The starting design was a 72-residue helical minibinder set against a bacterial DUF2513 domain-containing protein. All structures and outcomes described here were predicted by a model, and none was measured in an experiment.

Target sequence: MQSNIEKFDFYSAKVLAILLDNFPIKKDIYILKDIIKDSDATKEDVKFVYETIIALRDFDFISFNEEVKTLGFECFFGVRLTLKSLEILKSIPKTLQNNKTLGDKLRDSIKLADEEAIKQSISLAFSLANKFF

Starting binder sequence: SIEGLSEENKRSYANYLFDRIRQIIRETAGDEKKKREAEERIEELLGYAEIAAGKNQELLEEAERLREKALQ

Computed backbone of the complex, before any changes:
């Protein structure tokens, strides 16, 4: 069973990767359509992703213009990476020992559906963000 | 709230809800038990879409078309 922290890391990575691909163009995020991609997801599943996105905003990783809080059909309008998160995702971490940015690793891991690579990349991103607090 | 969205985002949200309704109709086609089980969810979504539509007649007409289609 996946822990709440593991789920948070996984969905954070998916959100950041989507926004990195669209940067600097703002993107509307419909949780069921864009993140979970499962019409059978429960309202609780959608709520978890909603709270994940709010936490990313609170941590200053993303910004958005408007949101809808309707349970089960939450969405965000005008979402974009902050300069802080862009700087982190453009870095080339020594622990990965390659020439790819952290953002490149994140996007590659999402493209390959490699859950372990996703978790490793996002854990490093959060570690770097904490270093600058 | 839905009512607080810009007019552009109200239209986007209504259309998103319409796409969700269309998906449910497709998934339940040909299965009367599943159609009946989905009635409450479709009506819930139509309610939200009508709030987003406000007085926008094109969106209100689309909501009514989908309500009728769901009954088939």
């Amino acid at each position: 069973m996946q822990s709440n922290i593991e789920k948070f890391d996984f969905y954070s990575a998916k959100v950041l990767a989507i926004l990195l691909d669209n940067f600097p163009i703002k993107k509307d995020i419909y949780i069921l359509k864009d993140i979970i991609k499962d019409s059978d997801a429960t309202k609780e599943d959608v709520k978890f992703v909603y709270e994940t996105i709010i936490a990313l905003r609170d941590f200053d990783f993303i910004s958005f213009n408007e949101e809808v809080k309707t349970l089960g059909f939450e969405c965000f309008f005008g979402v974009r990476l902050t300069l802080k998160s862009l700087e982190i995702l453009k870095s080339i971490p020594k622990t990965l020992q390659n020439n790819k940015t952290l953002g490149d690793k994140l996007r590659d891991s999402i493209k390959l559906a490699d859950e372990e690579a996703i978790k490793q990349s996002i854990s490093l991103a959060f570690s770097l963000a904490n270093k600058f607090f | 709230s839905i009512e607080g969205l810009s007019e552009e985002n109200k239209r986007s949200y209504a259309n998103y809800l319409f796409d969700r309704i269309r998906q449910i109709i497709r998934e339940t086609a040909g299965d009367e038990k599943k159609k009946r089980e989905a009635e409450e969810r479709i009506e819930e979504l139509l309610g939200y879409a009508e709030i987003a539509a406000g007085k926008n007649q094109e969106l209100l007409e689309e909501a009514e078309r989908l309500r009728e289609k769901a009954l088939q």

The binder's opening loop and first helix made most of the interface. Its Leu5, Asn9 and Tyr13 lay on a patch of target strands formed by Glu66, Val68, Cys75 and Phe77. Farther along the helix, Tyr16 rested on target Tyr30, while Gln23 and Glu27 hydrogen-bonded to target Ser39. A target loop met both of the first two helices, with its Phe73 against binder Leu17 and Leu45 and its Thr70 against binder Tyr48.

## Design 1: Tyr48 to Val

Swapping Tyr48 to Val in the second helix gave a design that ranked lower than the start. The tyrosine had lain against target Thr70, whereas the valine met target Phe73, as binder Glu44 now did too. A short, branched side chain probably could not cover this loop as the ring had. The start remained the working design.

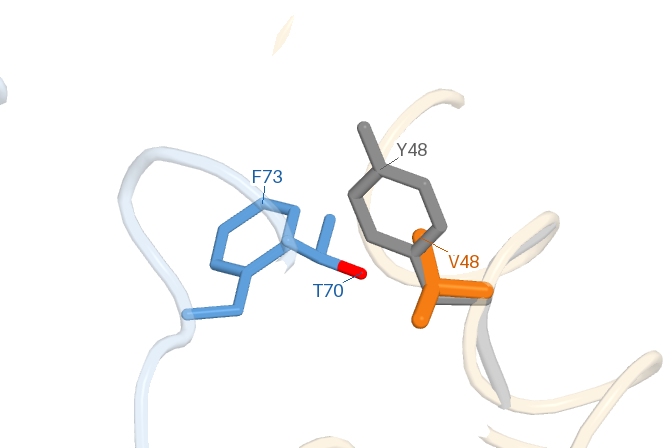
Tyr48 to Val, with the old side chain in gray, the new one in orange, and target Thr70 and Phe73 in blue. The close-ups each come from a single predicted structure, whose polar contacts are dashed; a bond that most other predictions lack is treated as absent in the text.

## Design 2: Arg20 to Val

Arg20 to Val, in the first helix, was predicted to bind better and was carried forward. The arginine had only grazed target Leu32 and Ser39, and the valine made similarly faint contact with target Phe73. These contacts explain little, though a compact nonpolar group may suit the neighborhood of a leucine and a phenylalanine better than a long, charged one.

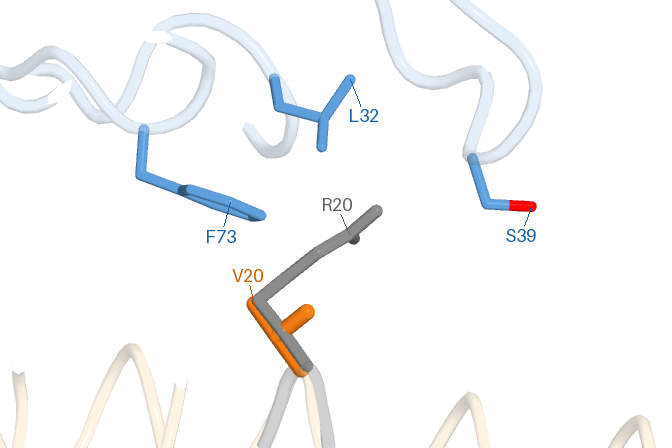
Arg20 to Val, beside target Leu32, Ser39 and Phe73.

## Design 3: Leu5 to Phe and Tyr16 to Asn

Together, Leu5 to Phe in the opening loop and Tyr16 to Asn in the first helix ranked far lower, and neither was kept. In the working design, Leu5 had nestled against target Glu66, Val68 and Phe77, and Tyr16 against target Tyr30 and Lys33. The model could not place the new binder reliably, so its contacts were unknown. Crowding at position 5, loss of the ring at position 16, or both could have been responsible.

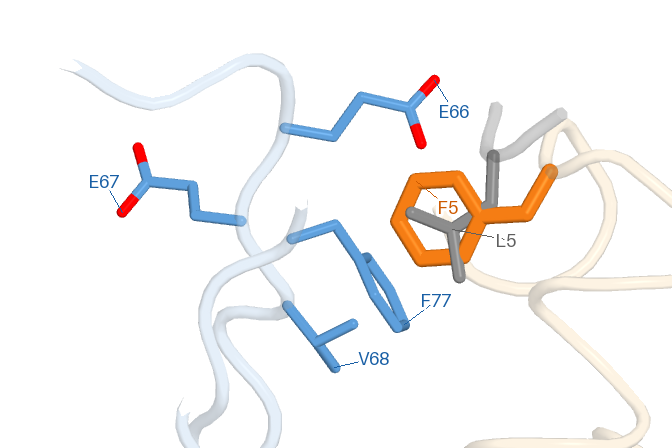
Leu5 to Phe, with target Glu66, Glu67, Val68 and Phe77.

## Design 4: Arg41 to Val

Changing Arg41 to Val in the second helix left the ranking about the same. The arginine had leaned on target Phe73, which the valine scarcely reached. That contact therefore seemed to contribute little overall, and the working design kept Arg41.

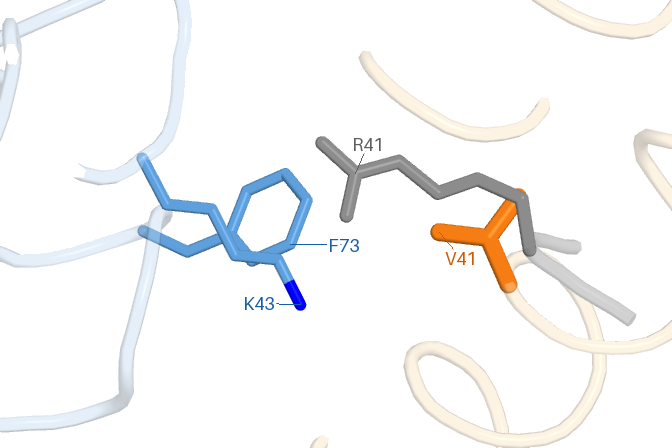
Arg41 to Val, near target Lys43 and Phe73.

## Design 5: Tyr16 to His

The calculation strongly disfavored Tyr16 to His. Histidine still met target Tyr30 but no longer lay against Lys33, and a new hydrogen bond from binder Ser12 to target Tyr30 did not compensate. Its smaller, more polar ring was probably a poor match for a surface made of an aromatic ring and a lysine's hydrocarbon stem. Tyr16 stayed.

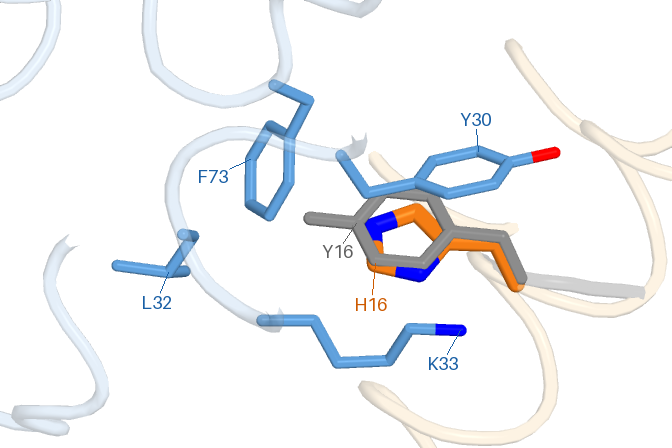
Tyr16 to His, among target Tyr30, Leu32, Lys33 and Phe73.

## Design 6: Ser12 to Lys

With Ser12 to Lys in the first helix, the modelled interface improved. Serine had only brushed target Tyr30 and Phe77. Lysine formed a salt bridge with target Asp28 and lay along Phe77, while binder Ser6 gained a hydrogen bond to target Glu66. Both parts of the lysine plausibly helped, the carbon chain covering a ring and the positive tip pairing with an acid. Lys12 joined Val20 in the working design.

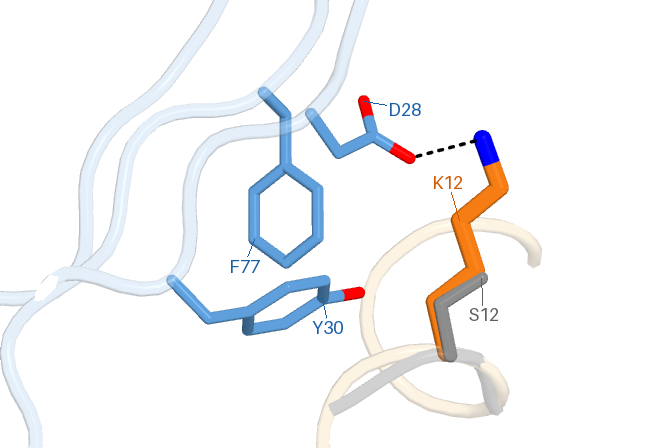
Ser12 to Lys, with target Asp28, Tyr30 and Phe77.

## Design 7: Tyr16 to Leu

Tyr16 to Leu was predicted to bind far worse and was set aside. Like histidine, leucine kept target Tyr30 and lost Lys33. Nearby contacts shifted too: binder Leu17 and Arg41 left target Phe73, binder Glu44 met it, and binder Val20 reached target Tyr30. Nonpolar character alone was apparently not enough at position 16, which suggested that the breadth of a flat ring mattered.

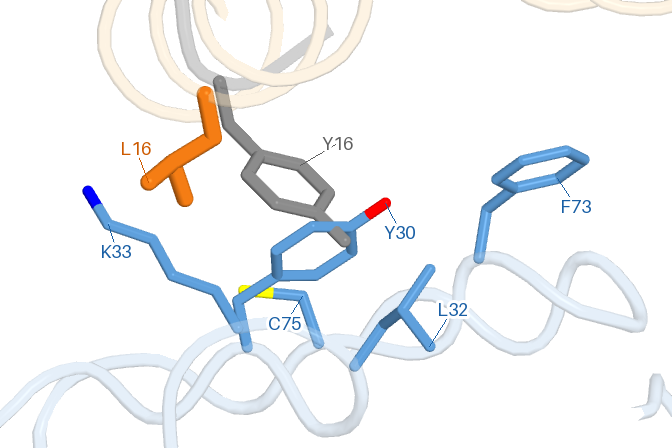
Tyr16 to Leu, with target Tyr30, Leu32, Lys33, Phe73 and Cys75.

## Design 8: Tyr16 to Phe and Leu45 to Ala

The pairing of Tyr16 to Phe with Leu45 to Ala ranked higher, and both swaps entered the working design. Phenylalanine retained target Tyr30 and Lys33 and added Leu32 and Phe73. In the second helix, the small Ala45 still touched target Phe73. Elsewhere, binder Ile2 met target Thr70, and binder Glu27 hydrogen-bonded to target Ser39 while approaching the like charge of Asp40. Binder Ser6 lost its bond to target Glu66, and binder Arg41 came off Phe73.

Dropping the hydroxyl may have let the ring settle among nonpolar neighbors, and alanine may have left more room for the target loop. Since the swaps came together, neither could be given the credit.

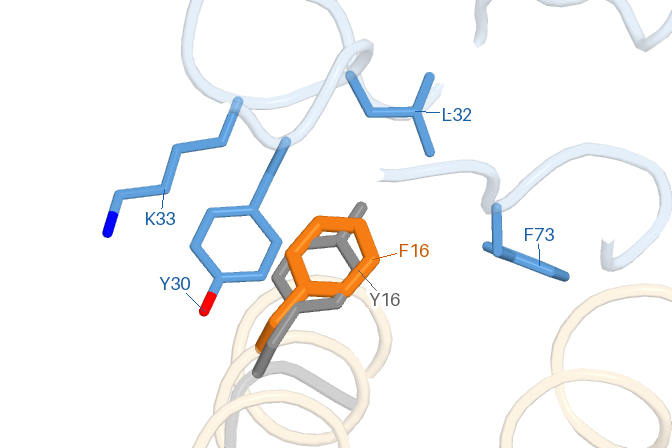
Tyr16 to Phe, among target Tyr30, Leu32, Lys33 and Phe73.

## Design 9: Tyr13 to Trp

By the model, Tyr13 to Trp in the first helix made binding less likely. Tyrosine had covered target Val68, Cys75 and Phe77 and hydrogen-bonded to Thr70 and the backbone of Phe73. Tryptophan kept the backbone bond and pressed against Val68, Thr70, Phe73 and Cys75, but gave up Phe77 and the bond to Thr70. Binder Ile2 and Arg41 also lost contacts. The larger ring seemed a poorer fit where tyrosine had served both strands and loop, and Tyr13 was retained.

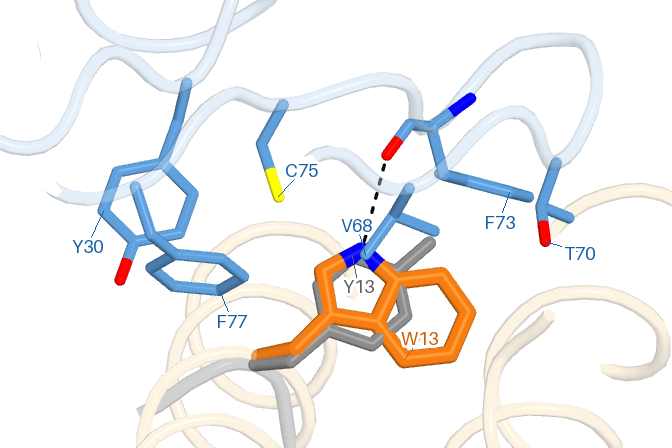
Tyr13 to Trp, with target Tyr30, Val68, Thr70, Phe73, Cys75 and Phe77.

## Design 10: Phe16 to Met

The modelled interface deteriorated on changing Phe16 to Met. Of the ring's target partners, methionine held only Tyr30, losing Leu32, Lys33 and Phe73. Binder Asp19 formed a salt bridge with target Lys33, but this did not make up the difference. A flexible chain again appeared unable to replace a six-membered aromatic ring, and Phe16 stayed.

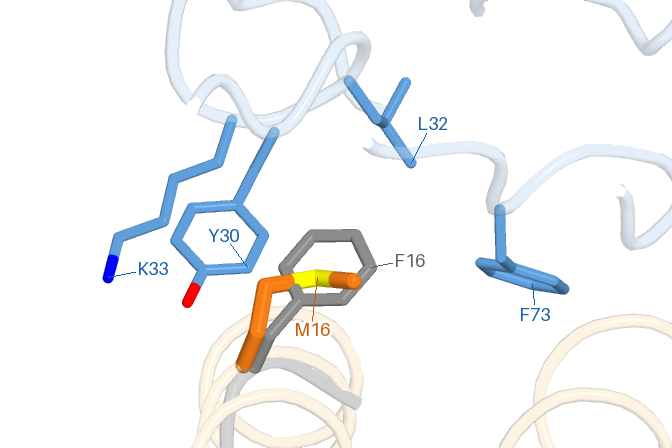
Phe16 to Met, beside target Tyr30, Leu32, Lys33 and Phe73.

## Design 11: Ile2 to Leu and Ala45 to Lys

A design combining Ile2 to Leu in the opening loop with Ala45 to Lys ranked far lower and was dropped. Position 2 moved from target Thr70 to Val68, while Lys45 remained against target Phe73. Binder Tyr13 lost its hydrogen bond to target Thr70, Phe16 lost target Leu32, and Arg41 lost its bond to the backbone of target Ser39. A long, charged residue beside Phe73 may have disturbed the fit, although its effect could not be separated from that of Leu2.

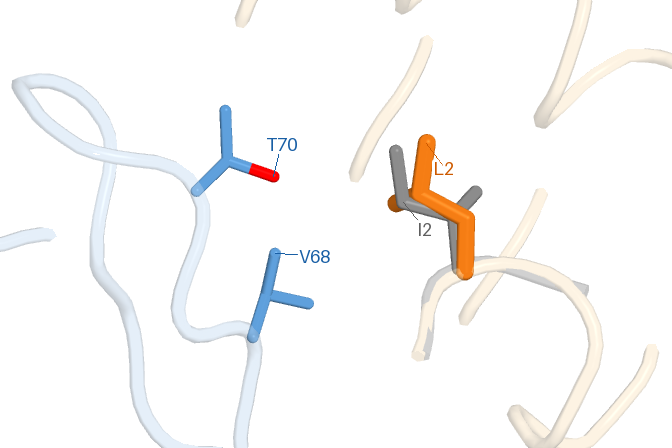
Ile2 to Leu, near target Val68 and Thr70.

## Design 12: Gln23 to Glu

Gln23 to Glu, in the first helix, made no appreciable difference to predicted binding. The two side chains have nearly the same shape, and each rested on target Ser39. This spot seemed to tolerate a negative charge without gaining from it, and the working design was unchanged.

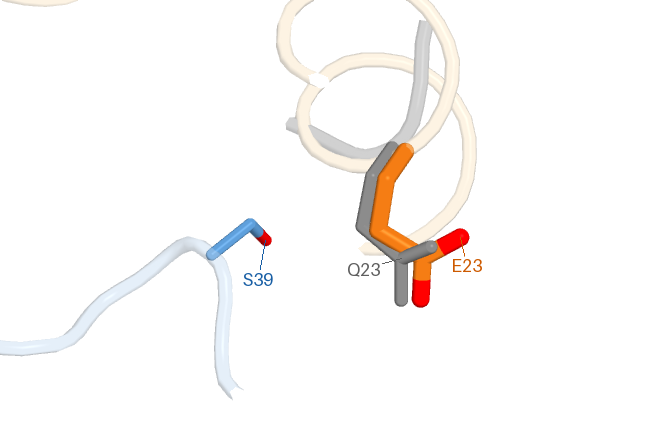
Gln23 to Glu, next to target Ser39.

## Design 13: Leu17 to Phe and Glu27 to His

Leu17 to Phe and Glu27 to His, both in the first helix, were jointly disfavored by the calculation. Phe17 met target Phe73 as leucine had. His27 found no lasting partner, so the bond to target Ser39 vanished along with the possible repulsion from Asp40. Binder Arg41 and Glu44 replaced Ala45 against target Phe73, Ile2 left target Thr70, and Arg41 lost its bond to the backbone of target Ala41. Either the added bulk or the missing Ser39 bond could have been the cause, and neither swap was kept.

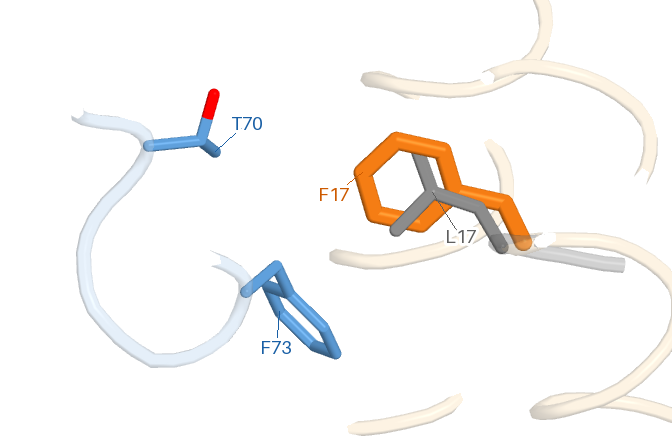
Leu17 to Phe, with target Thr70 and Phe73.

## Design 14: Glu64 to Arg

After the swap of Glu64 to Arg, the design ranked about level with the working design. This position lay in the third helix, where neither residue made a persistent contact with the target. That probably explains why even a charge reversal mattered so little. Glu64 remained.

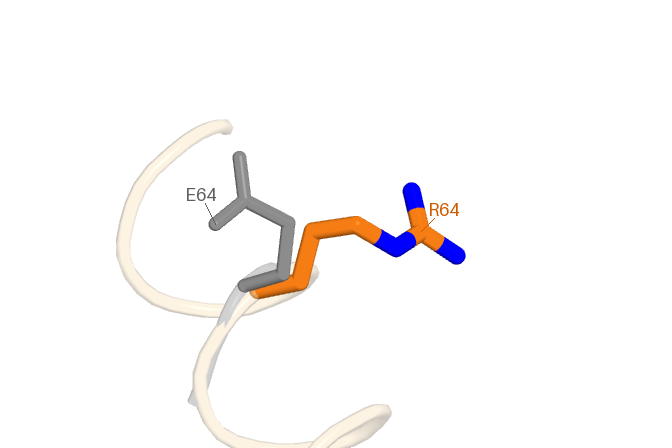
Glu64 to Arg, with no target residue close enough to be drawn.

## Design 15: Val20 to Arg

Val20 to Arg, which restored the starting residue, was predicted to bind worse. Valine by now sat against target Leu32, and arginine did the same. Binder Arg41 lost its bond to the backbone of target Ala41, and binder Glu27 was no longer close to target Asp40. The result agreed with Design 2 and supported the inference that a small nonpolar residue suited this site. Val20 was kept.

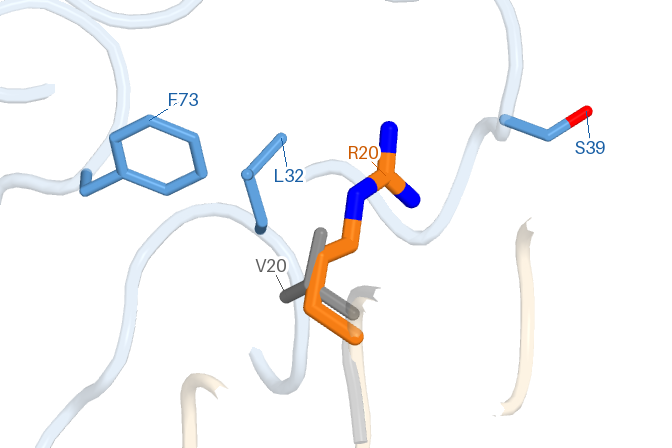
Val20 to Arg, beside target Leu32, Ser39 and Phe73.

## Design 16: Leu5 to Glu and Arg41 to Glu

With both Leu5 to Glu and Arg41 to Glu, the design was less likely to bind, by the model, and was not carried forward. Glu5 had no stable contact where leucine had covered target Glu66, Val68 and Phe77. Glu41 only skimmed target Phe73 and lacked arginine's hydrogen bonds to the backbone of target Ser39 and Ala41. Binder Ile2 and Glu27 lost their contacts, though Tyr13 gained packing against target Phe73.

An acid would be expected to sit badly on a largely nonpolar patch beside Glu66, and it cannot donate hydrogen bonds as arginine does. Either swap could thus have contributed.

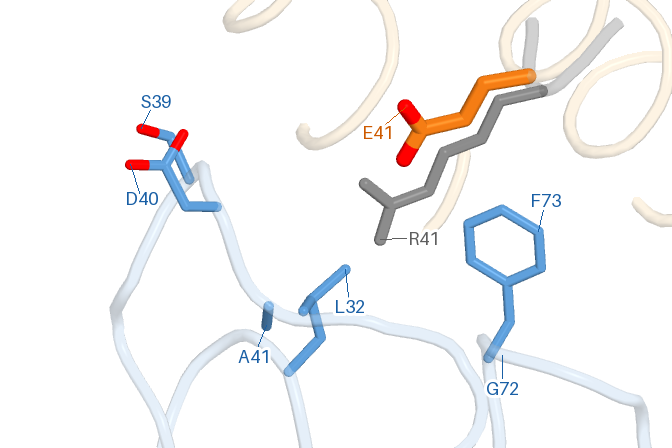
Arg41 to Glu, with target Leu32, Ser39, Asp40, Ala41, Gly72 and Phe73.

## Design 17: Arg41 to Tyr

The calculation was essentially indifferent to Arg41 to Tyr. Tyrosine traded the hydrogen bonds with the backbone of target Ser39 and Ala41 for contact with Phe73. The two arrangements may have been of similar worth or, as valine had suggested, the position may have mattered little. Arg41 stayed in the working design.

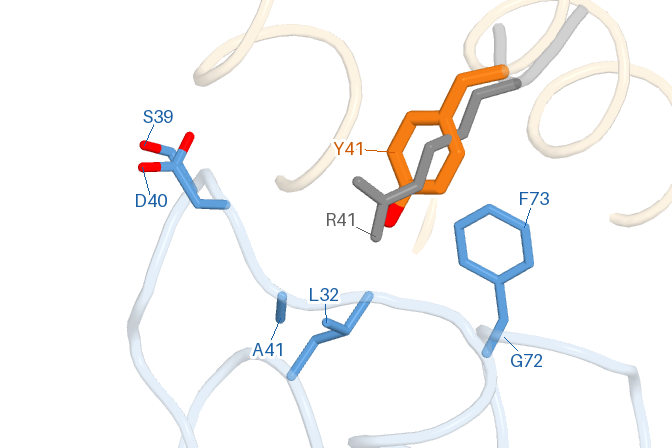
Arg41 to Tyr, with target Leu32, Ser39, Asp40, Ala41, Gly72 and Phe73.

## Design 18: Gly4 to Glu

Predicted binding hardly moved with Gly4 to Glu in the opening loop. Both residues had only marginal contact with target Glu66, so the added side chain apparently found little to attract or repel it. The swap was not adopted.

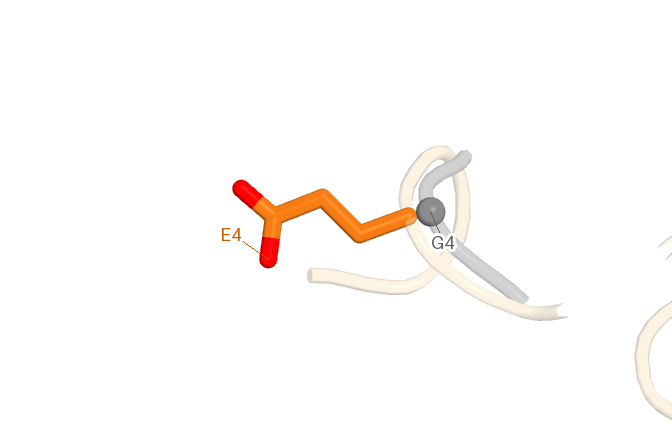
Gly4 to Glu, with no target residue near enough to be shown.

## Design 19: Ser6 to Arg

Ser6 to Arg, in the same loop, ranked about the same as the working design. Serine had been only just in contact with target Glu66, while Arg6 formed a backbone hydrogen bond to it. Serine had made such a bond in the starting design, so it probably owed little to the arginine side chain. Ser6 was retained.

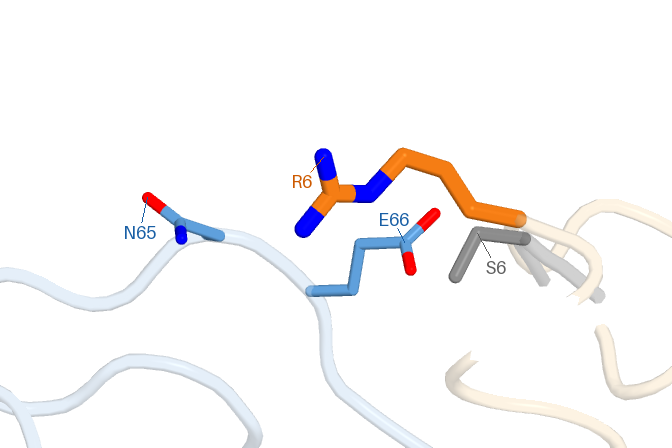
Ser6 to Arg, near target Asn65 and Glu66.

## What the predictions favor

Design 8 was the best overall and ranked far higher than the start. It carried Ser12 to Lys, Tyr16 to Phe, Arg20 to Val and Leu45 to Ala, and its interface was predicted with confidence.

Final binder sequence: SIEGLSEENKRKYANFLFDVIRQIIRETAGDEKKKREAEERIEEALGYAEIAAGKNQELLEEAERLREKALQ

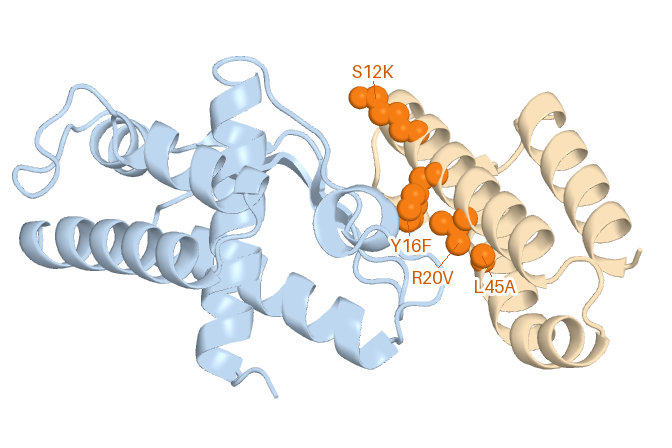
The whole final complex, with the target in pale blue, the binder in pale orange, and side chains that differ from the start as orange spheres.

Against this target, the predictions favored an interface carried mainly by the binder's first helix. Position 16 did best with a six-membered aromatic ring, and phenylalanine there spanned target Tyr30, Leu32, Lys33 and Phe73. Tyrosine at position 13 combined packing on the strands with hydrogen bonds to the loop. Lysine was favored at position 12, within reach of target Asp28, as was a small nonpolar residue at position 20, beside target Leu32.

Around that core, the best design had Tyr48 on target Thr70 and Phe73, Leu5 on the strand patch, and Ala45 beside Phe73, although the evidence for the last two came only from paired swaps. Binder Asn9 bonded to target Glu66 and binder Glu44 paired with target Lys43, but neither was varied. Single swaps at binder positions 4, 6, 23, 41 and 64 made little difference.

The predictions argued against histidine, leucine or methionine at position 16, tryptophan at 13, arginine at 20 and valine at 48. Less certainly, they also argued against an acid at position 5 or a long, charged side chain at 45, where the binder faced mostly nonpolar parts of the target.